# Designing an antibody against a YciI family protein

The target is a YciI family protein from Burkholderiaceae, possibly a single domain of it. The binder is an antibody Fv, made of heavy and light variable domains.

Target sequence: MEKKYFIFRGIDYAGSKWMREQLLPEHRIYVRKSGAVKMVHGGPLYDEAEEAIGSCLILEADSSADVGKWLSAEPFFHAGLFAITSVDCWGWTYGR

Starting design: VH: EVKLEESGGGLVQPGGSMKLSCAASGFDITNMVMDWVRQSPEKGLEWVAEISSKSLGYAIHYAESVKGRFTVSRDDSKSSVYLQMNSLRAEDTGIYYCSGLRGGYWGQGTLVTVSA VL: QVVLTQSPGIMSASPGEKVTITCSASSSLSYIYWFQQKPGTSPKLWIYSSSKLMSGVPARFRGSGSGTSYSLTISRMEAEDAATYYCQQNRKYPYTFGGGTKLEIK

The two are predicted to dock like this:
């Protein structure tokens, strides 16, 4: 059975840097867990002043439903940190 | 300018009903977890209810003191959260705030007075 | 539910005086929040994660503690610090606040 990849992008609410800082340790633990969803790449998004304003994650999973369930328990997402979110099915053709 | 504004407060008799609104302007609350918090001289700040976002399944939690009498809801197309209050009691008197992002955002509050 | 007990309920301090407000939890928590509220205004998140200051909070404020015992300290009281301070836990439903500490300037 062939694994699929998904790109998650989340942009934080204005004035929420404190919340990102608070939740970062729990986030790091969560994204390293083995399970139905595996984070294969991830990191913050930055603005032009090099301040963290969001997250981008590349997720390996069987379905978008699995990704949705995984996100619902992810500390940043669960806290409502992200003003804008997207999940796209993603083709990993280079850099494997 | 980012703003939360409560409305709908006023005077109501014990046993009566009232619906509060919280409208967001200058930002989209669709993904924000929203809370109602009330304040009275006797109890200070008291958490009342929480409603999560659509992506979190609109999960709802209530304080025990209001469970079964209050209903929290939201309408994301209007950037609004509501608190339907039924079977009101004198102890429900207070200033009602809506709050977002775990207390990072607060409205200015609306006064609810439950008095015979 | 987790009961938060603040002490004292009310206190006065002279300018320059060190102030300590305590918050005791009925069960262990990983962290708490502190809110500042001035008369006629909404609460403001002041300290998060027990010890981290929100942007714009003066450096004379300090939060500390863990488990069941937490404190907010002002190293040198200023007139603008007169307010009511509330601790909050948001780790376990129902979320709860402390009863508040009204801090007045002498």
């Amino acid at each position: 059975m062939e694994k699929k990849y998904f790109i998650f992008r989340g942009i934080d609410y204005a004035g929420s840097k404190w919340m990102r800082e608070q939740l970062l340790p729990e986030h790091r633990i969560y994204v390293r867990k083995s399970g139905a969803v595996k984070m294969v790449h991830g990191g913050p998004l930055y603005d032009e002043a090099e301040e963290a304003i969001g997250s981008c994650l590349i997720l390996e999973a069987d379905s978008s439903a699995d990704v949705g369930k995984w996100l619902s328990a992810e500390p940043f997402f669960h806290a409502g940190l992200f003003a804008i979110t997207s999940v796209d099915c993603w083709g990993w053709t280079y850099g494997r | 300018e980012v703003k939360l504004e409560e409305s709908g407060g006023g005077l109501v008799q014990p046993g009566g009903s009232m619906k509060l609104s919280c409208a967001a302007s200058g930002f989209d609350i669709t993904n924000m977890v929203m809370d109602w918090v009330r304040q009275s001289p006797e109890k200070g700040l008291e958490w009342v209810a929480e409603i999560s976002s659509k992506s979190l399944g609109y999960a709802i939690h209530y304080a025990e003191s209001v469970k079964g009498r209050f209903t929290v809801s939201r309408d994301d197309s209007k950037s609004s959260v509501y608190l339907q209050m039924n079977s009101l009691r004198a102890e429900d008197t207070g200033i009602y705030y809506c709050s977002g992002l775990r207390g990072g955002y607060w409205g200015q509050g609306t006064l609810v007075t439950v008095s015979a | 539910q987790v009961v938060l007990t603040q002490s004292p309920g009310i206190m006065s301090a002279s300018p320059g005086e060190k102030v300590t407000i305590t918050c005791s939890a009925s069960s262990s928590l990983s962290y708490i929040y502190w809110f500042q509220q001035k008369p006629g205004t909404s609460p403001k998140l002041w300290i998060y994660s027990s010890s981290k200051l929100m942007s714009g909070v003066p450096a004379r404020f300090r939060g500390s503690g863990s488990g069941t015992s937490y404190s907010l300290t002002i190293s040198r009281m200023e007139a603008e610090d007169a307010a009511t301070y509330y601790c909050q836990q948001n780790r376990k439903y129902p979320y709860t606040f402390g009863g508040g500490t009204k801090l007045e300037i002498k």

The target's site includes a loop from Tyr13 to Ser16 and a helical stretch bearing Trp18, Met19, Glu21, Gln22 and Glu26. It continues over helical Ser72, Phe77, His78 and Ala79, a loop with Gly80 and Phe82, and a strand from Ala83 to Thr85.

Antibody residues are marked heavy or light and numbered sequentially along each chain. All structures and outcomes here are computed, not measured. Each design mutates the best one so far, called the working design.

## 1. Heavy Met32Ile

Would one anticipate heavy Met32Ile to bind less well than the starting design?

Prediction: Yes, much weaker binding is anticipated.

In CDR-H1, methionine packs against target Tyr13 and hydrogen-bonds to it through its own backbone. Isoleucine keeps only the packing, and the salt bridge from light Arg91 to target Glu26 also disappears. Branching close to the backbone may suit this spot less than a flexible chain does.

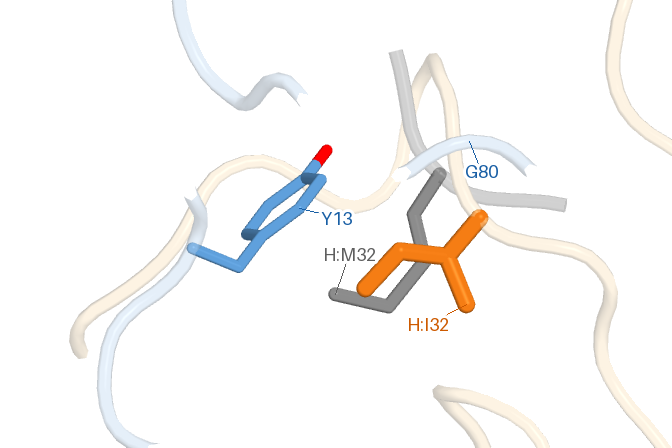
Heavy Met32Ile beside target Tyr13 and Gly80, with the old side chain gray, the new one orange and target residues blue. In every panel, a dashed line is a polar contact in that particular model; the discussion ignores those that don't recur across predictions.

## 2. Heavy Ser55Lys

Would heavy Ser55Lys be preferred over the working design?

Prediction: Yes, it binds better.

This CDR-H2 serine rests against target Phe77. Lysine preserves that contact and adds a hydrogen bond to target Thr85, probably because its long chain carries an amine beyond serine's reach. This becomes the working design.

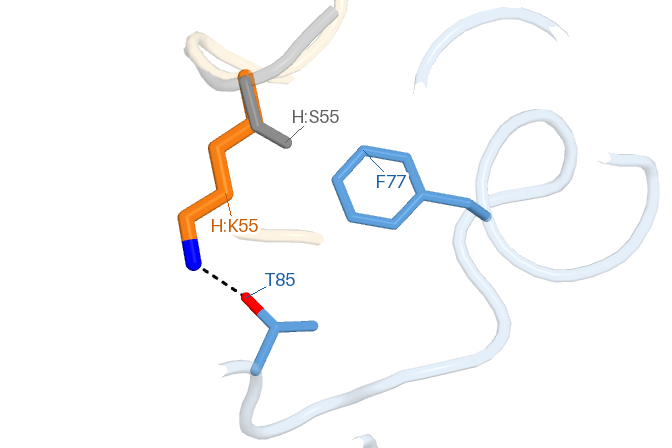
Heavy Ser55Lys with target Phe77 and Thr85.

## 3. Light Ser49Arg

What is the expected net effect of light Ser49Arg?

Prediction: A net loss in binding.

The CDR-L2 serine hydrogen-bonds to target Gln22. Arginine lies against Gln22, bonds to its backbone and forms a salt bridge with target Glu26. However, light Tyr31 loses its hydrogen bond to Gln22, and light Arg91 loses its own bridge to Glu26. The newcomer seems to displace existing partners, so lysine at heavy 55 remains the only mutation kept.

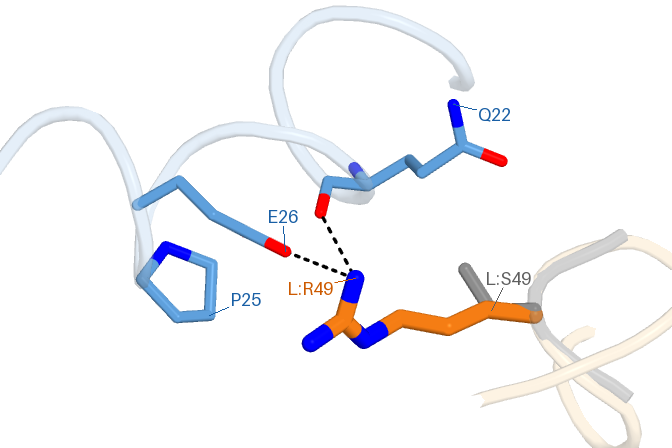
Light Ser49Arg with target Gln22, Pro25 and Glu26.

## 4. Heavy Gly104Asp + light Tyr48Arg

With heavy Gly104Asp + light Tyr48Arg, is the antibody expected to hold on as well as before?

Prediction: No, it holds on far less well.

Heavy Gly104, in CDR-H3, only grazes target Trp18. Light Tyr48, in the framework, lies against target Trp18 and Gln22 and hydrogen-bonds to Glu21. The variant cannot be placed reliably, so its contacts are unknown. Introducing charges near the tryptophan may be costly, but neither mutation can be blamed alone.

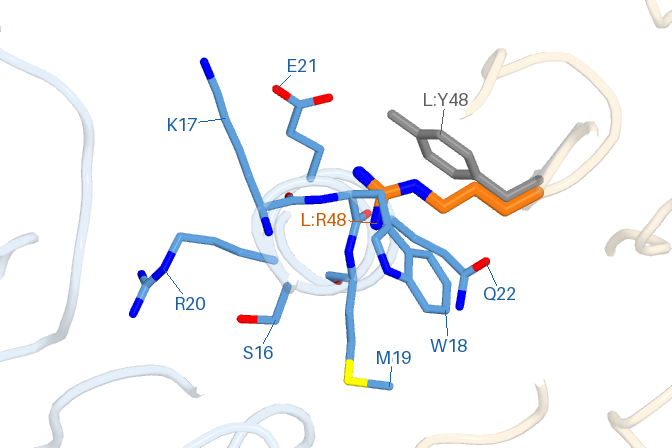
Light Tyr48Arg, laid onto the working design's pose, with target Trp18, Glu21 and Gln22.

## 5. Heavy Met32Ile + Leu101Phe

Should we anticipate weaker binding from heavy Met32Ile + Leu101Phe?

Prediction: Yes, far weaker.

Both original residues touch target Tyr13, and heavy Leu101, in CDR-H3, also meets target Met19. Again no dependable pose emerges. Since Met32Ile is already damaging alone, we learn little about the phenylalanine.

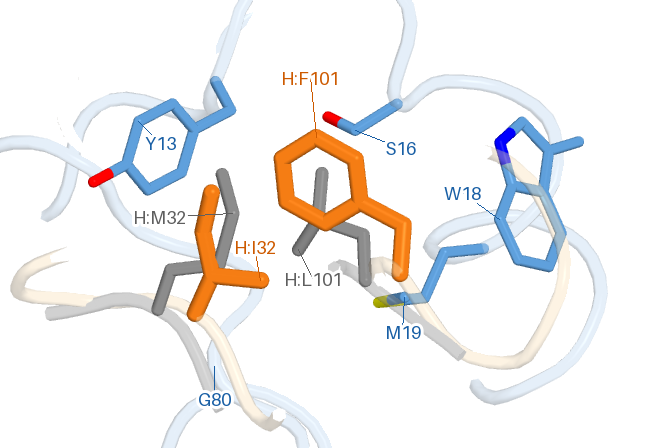
Heavy Met32Ile + Leu101Phe with target Tyr13, Ser16, Trp18 and Met19.

## 6. Heavy Leu56Tyr

Would heavy Leu56Tyr be favored for engaging the target?

Prediction: No, the working design binds much better.

The CDR-H2 leucine nestles against target Ser72, Phe77 and His78. Tyrosine hydrogen-bonds to the backbone of all three but no longer packs against Phe77. Those bonds may not repay the loss of nonpolar fit and the cost of stripping water from polar groups.

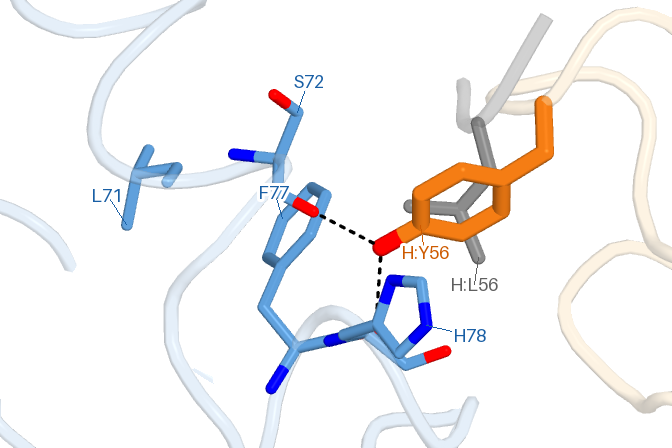
Heavy Leu56Tyr with target Ser72, Phe77 and His78.

## 7. Heavy Val33Ile

What net change is predicted for heavy Val33Ile?

Prediction: A net gain in binding.

In CDR-H1, valine only brushes target His78, Ala79 and Gly80. Isoleucine, one carbon larger, packs against Ala79, plausibly filling a small gap. Although heavy Leu56 loses contact with target Ser72, this becomes the working design, carrying heavy Lys55 and Ile33.

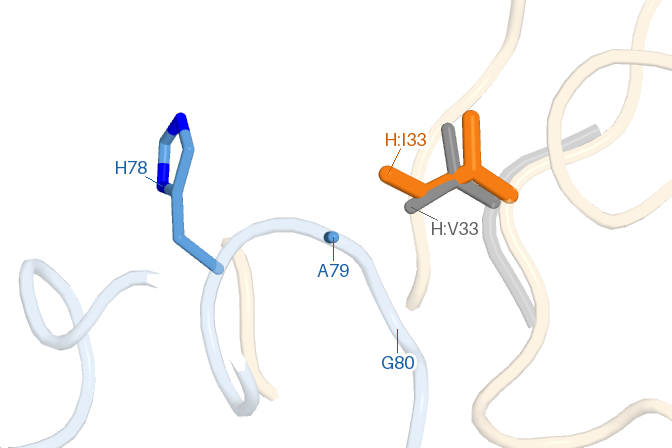
Heavy Val33Ile with target His78, Ala79 and Gly80.

## 8. Heavy Leu101Asn + Gly104Tyr

Is the predicted hold as good after heavy Leu101Asn + Gly104Tyr?

Prediction: No, it is weaker.

Heavy Asn101 trades leucine's packing on target Tyr13 and Met19 for a hydrogen bond to Ser16. Heavy Tyr104 presses against target Trp18, which glycine hardly reaches. Heavy Arg102 and Leu56 gain packing, but heavy Phe27 leaves target Tyr13 and heavy Tyr105 loses its bond to the backbone of target Ala14. Together, the mutations seem to loosen the grip on this target loop.

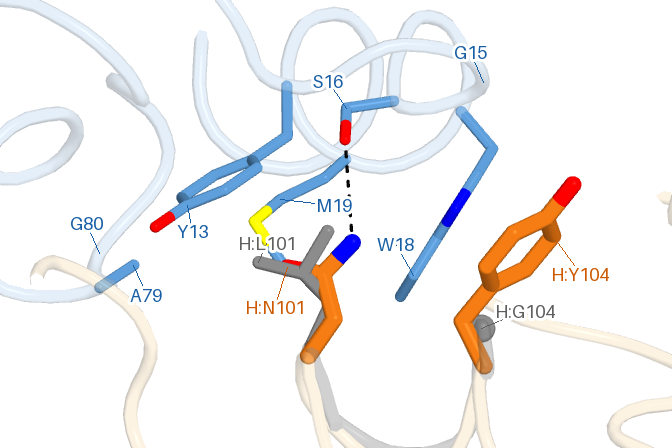
Heavy Leu101Asn + Gly104Tyr with target Tyr13, Ser16, Trp18 and Met19.

## 9. Heavy Met32Ile

With heavy Lys55 and Ile33 in place, would one anticipate heavy Met32Ile to weaken binding?

Prediction: Yes, and by a large margin.

This time isoleucine keeps both the packing and the backbone hydrogen bond to target Tyr13, while heavy Ile33 gains contact with target Gly80. The lost bonds in design 1 therefore cannot be the whole story. Side-chain shape may matter, but the contacts do not explain the drop.

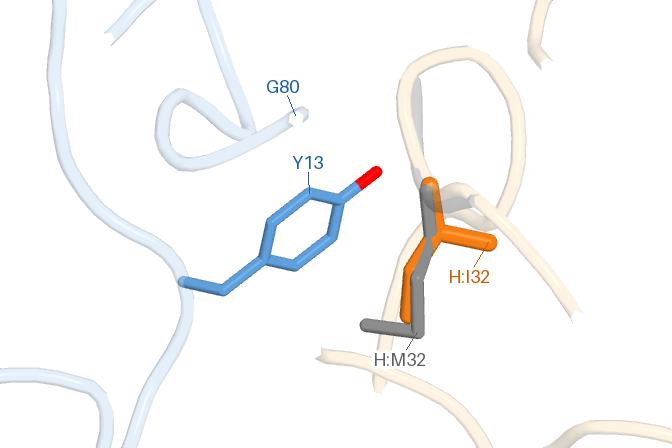
Heavy Met32Ile with target Tyr13 and Gly80.

## 10. Heavy Met32Ile + Lys55Gly

Would heavy Met32Ile + Lys55Gly be preferred over the working design?

Prediction: No, the working design binds far better.

Heavy Ile32 again retains its contacts with target Tyr13. Heavy Gly55 gives up the hydrogen bond to target Thr85 and scarcely reaches Phe77, while heavy Ile33 and Leu56 pick up packing. Met32Ile alone causes a large loss, so glycine's share is uncertain.

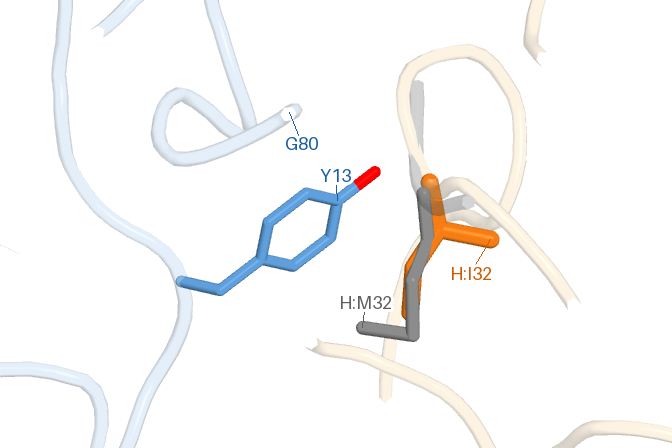
Heavy Met32Ile with target Tyr13 and Gly80.

## 11. Heavy Asn31Gln

What is the modelled net effect of heavy Asn31Gln?

Prediction: A net loss in binding.

This CDR-H1 asparagine packs and bonds with target Tyr13 while hydrogen-bonding to the backbone of target Phe82 and Ala83. Glutamine keeps the Tyr13 contacts and leans on Ala83, but loses the bonds to Phe82 and Ala83. The amide is the same, yet one extra carbon apparently puts it out of register.

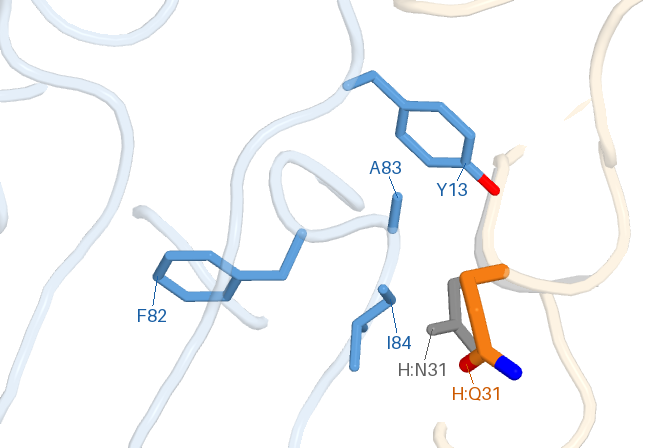
Heavy Asn31Gln with target Tyr13, Phe82 and Ala83.

## 12. Heavy Leu101Gln + light Tyr33Arg

Should heavy Leu101Gln + light Tyr33Arg hold the target as well as before?

Prediction: No, it holds on less well.

Heavy Gln101 keeps the packing on target Tyr13 and Met19, adding hydrogen bonds to Ser16 and the Gly80 backbone. In CDR-L1, light Tyr33 packs against target Trp18 and Gln22 and bonds to Gln22, whereas arginine hardly meets either. Light Tyr48 and Ser49 also lose Gln22 contacts, and heavy Phe27 leaves Tyr13. Losing the ring is a plausible cause, though the mutations are not tested separately.

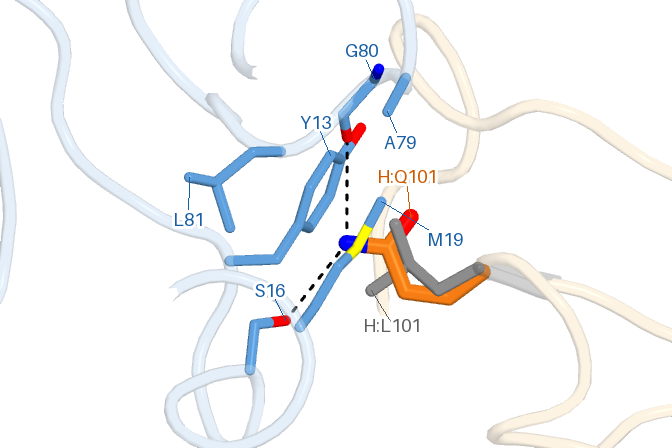
Heavy Leu101Gln with target Tyr13, Ser16, Met19 and Gly80.

## 13. Light Tyr33Phe

Would one anticipate light Tyr33Phe to bind less well?

Prediction: No, comparable binding is anticipated.

Phenylalanine keeps the packing on target Trp18 and Gln22. The hydroxyl's hydrogen bond to Gln22 goes, as does the one from light Ser49, at no evident cost. This suggests that the ring matters more than its hydroxyl. The working design keeps tyrosine.

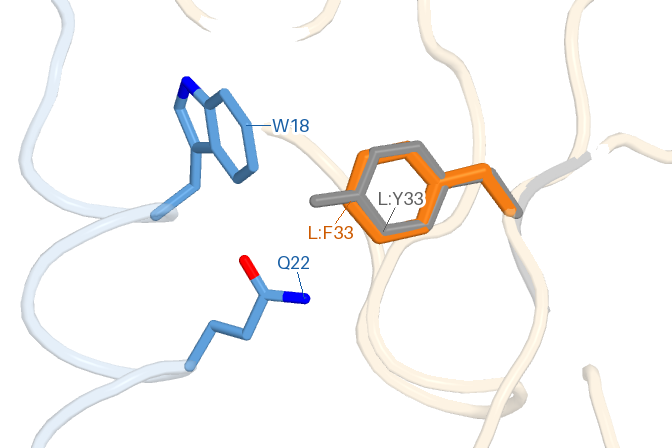
Light Tyr33Phe with target Trp18 and Gln22.

## 14. Heavy Gly104Leu

Would heavy Gly104Leu be the preferred design?

Prediction: No, the working design binds better.

Where glycine skims target Trp18, leucine packs against target Gly15. Heavy Leu56 regains target Ser72, but heavy Phe27 loses Tyr13. All three replacements of this glycine occur in weaker designs, and this one stands alone, hinting that CDR-H3 needs little bulk or an unusual backbone angle here.

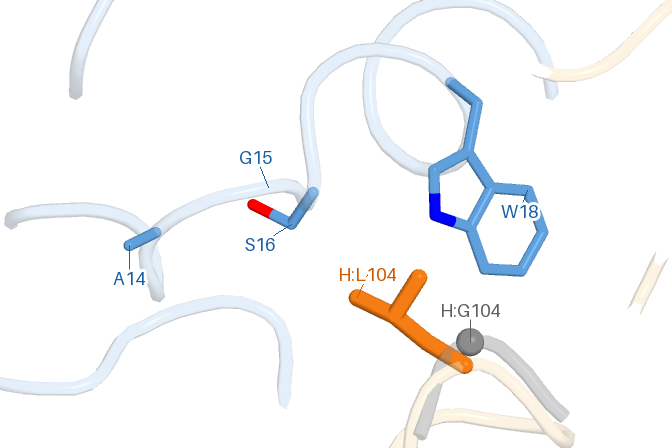
Heavy Gly104Leu with target Ala14, Gly15, Ser16 and Trp18.

## 15. Heavy Arg102Ile + light Ser49Tyr

What net effect is expected from heavy Arg102Ile + light Ser49Tyr?

Prediction: A large net loss in binding.

Heavy Arg102, in CDR-H3, lies against target Met19, while the shorter isoleucine merely grazes Trp18. Light Tyr49 replaces serine's hydrogen bond to target Gln22 with packing. Lost reach on one side or added bulk on the other could be responsible.

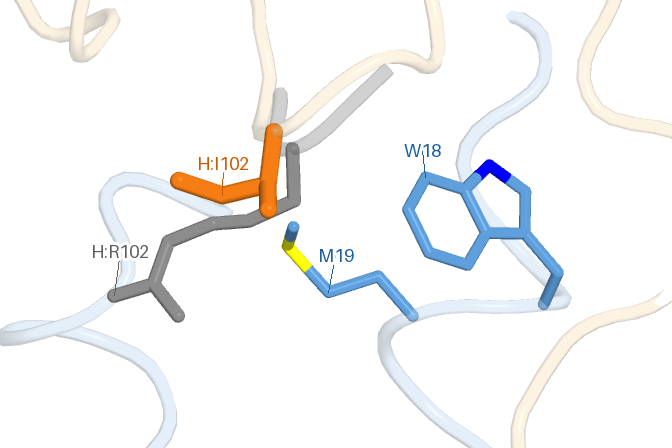
Heavy Arg102Ile with target Trp18 and Met19.

## 16. Heavy Ile29Tyr + Asn31Pro

After heavy Ile29Tyr + Asn31Pro, is the target expected to be held as firmly?

Prediction: No, much less firmly.

Heavy position 29, in CDR-H1, makes only glancing contact with target Tyr13 either way. Heavy Pro31 packs against target Tyr13 and Ala83 but makes none of asparagine's hydrogen bonds, having neither a side-chain amide nor a backbone NH. Heavy Ile33 gains contact with target Gly80. The missing bonds fit design 11, although the tyrosine may also contribute.

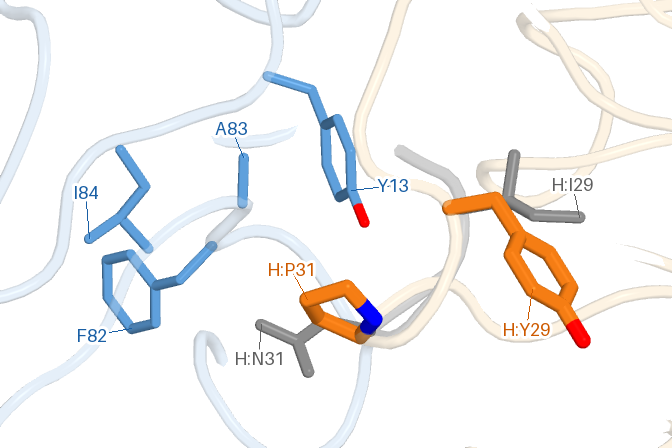
Heavy Ile29Tyr + Asn31Pro with target Tyr13, Phe82 and Ala83.

## 17. Heavy Ile33Val + light Asn90Asp

Would one anticipate weaker binding from heavy Ile33Val + light Asn90Asp?

Prediction: No, one would anticipate better binding.

Restoring heavy Val33 gives up the packing on target Ala79. Light position 90, in CDR-L3, has no lasting target contact with either side chain. Heavy Leu56 regains target Ser72, and light Ser49 adds a bond from its backbone to target Gln22, while light Tyr48 stops packing on Gln22.

This variant differs from design 2 only by light Asp90, which suggests that the aspartate helps indirectly, though the contacts do not establish how. It becomes the working design.

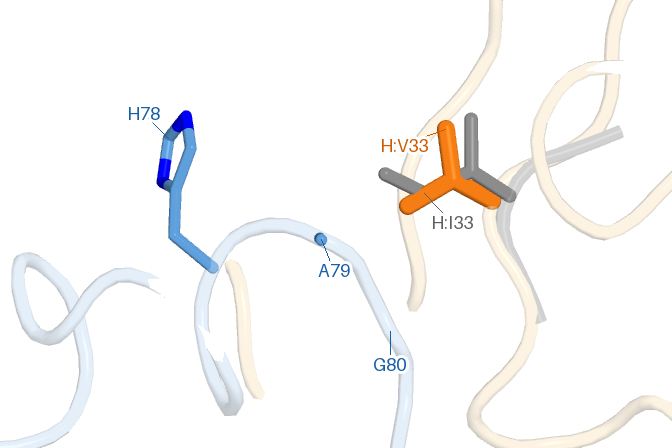
Heavy Ile33Val with target His78, Ala79 and Gly80.

## 18. Heavy Asn31Leu + Arg102Gly

Would heavy Asn31Leu + Arg102Gly be favored over the working design?

Prediction: No, the working design binds far better.

Heavy Leu31 keeps its backbone bond to target Tyr13 and packs along Phe82, Ala83 and Ile84, but cannot replace asparagine's side-chain hydrogen bonds. Heavy Gly102 all but abandons arginine's packing on target Trp18 and Met19. New contacts with target Glu21, including a salt bridge from light Lys52, apparently fail to compensate. Either mutation could drive the loss.

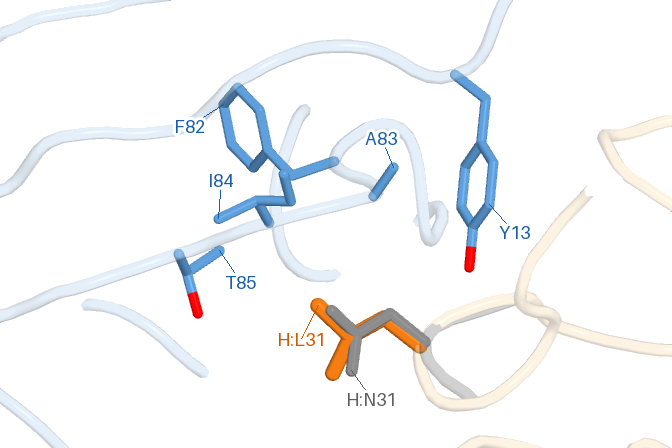
Heavy Asn31Leu with target Tyr13, Phe82, Ala83 and Ile84.

## What the target wants

The best design is design 17, carrying heavy Ser55Lys + light Asn90Asp. It is predicted to bind far better than the start, with a confidently modelled interface.

Final design: VH: EVKLEESGGGLVQPGGSMKLSCAASGFDITNMVMDWVRQSPEKGLEWVAEISSKKLGYAIHYAESVKGRFTVSRDDSKSSVYLQMNSLRAEDTGIYYCSGLRGGYWGQGTLVTVSA VL: QVVLTQSPGIMSASPGEKVTITCSASSSLSYIYWFQQKPGTSPKLWIYSSSKLMSGVPARFRGSGSGTSYSLTISRMEAEDAATYYCQQDRKYPYTFGGGTKLEIK

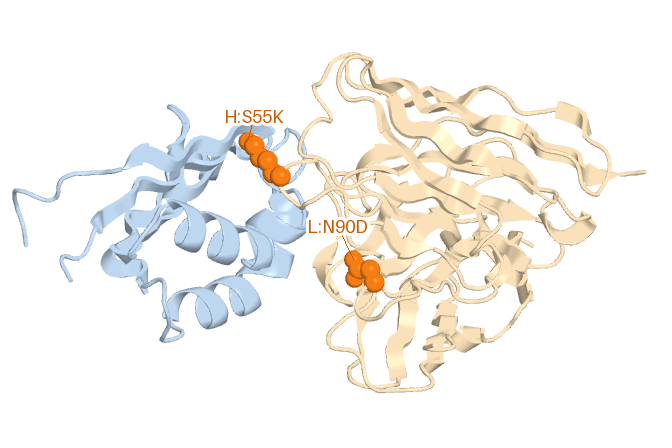
The final complex, with the target pale blue, the antibody pale orange and the side chains that differ from the start as orange spheres.

Around target Tyr13, the predictions favor unbranched methionine at heavy 32 and asparagine at heavy 31, whose short amide reaches the backbone of target Phe82 and Ala83. Near target Phe77, they favor nonpolar leucine at heavy 56 and lysine at heavy 55, long enough to reach target Thr85. Heavy 33 accepts valine or isoleucine, and aspartate is favored at light 90.

Along the target helix, they favor an aromatic ring at light 33 against Trp18 and Gln22, and small serine at light 49, leaving target Glu26 to light Arg91. Heavy Leu101, heavy Arg102 and light Tyr48 also seem worth keeping, though each is changed only alongside another mutation.

The predictions argue against isoleucine at heavy 32, a longer amide at heavy 31, tyrosine at heavy 56, arginine at light 49 and bulk in place of heavy Gly104. On this surface, an added hydrogen bond or salt bridge looks most useful when it leaves the existing contacts intact.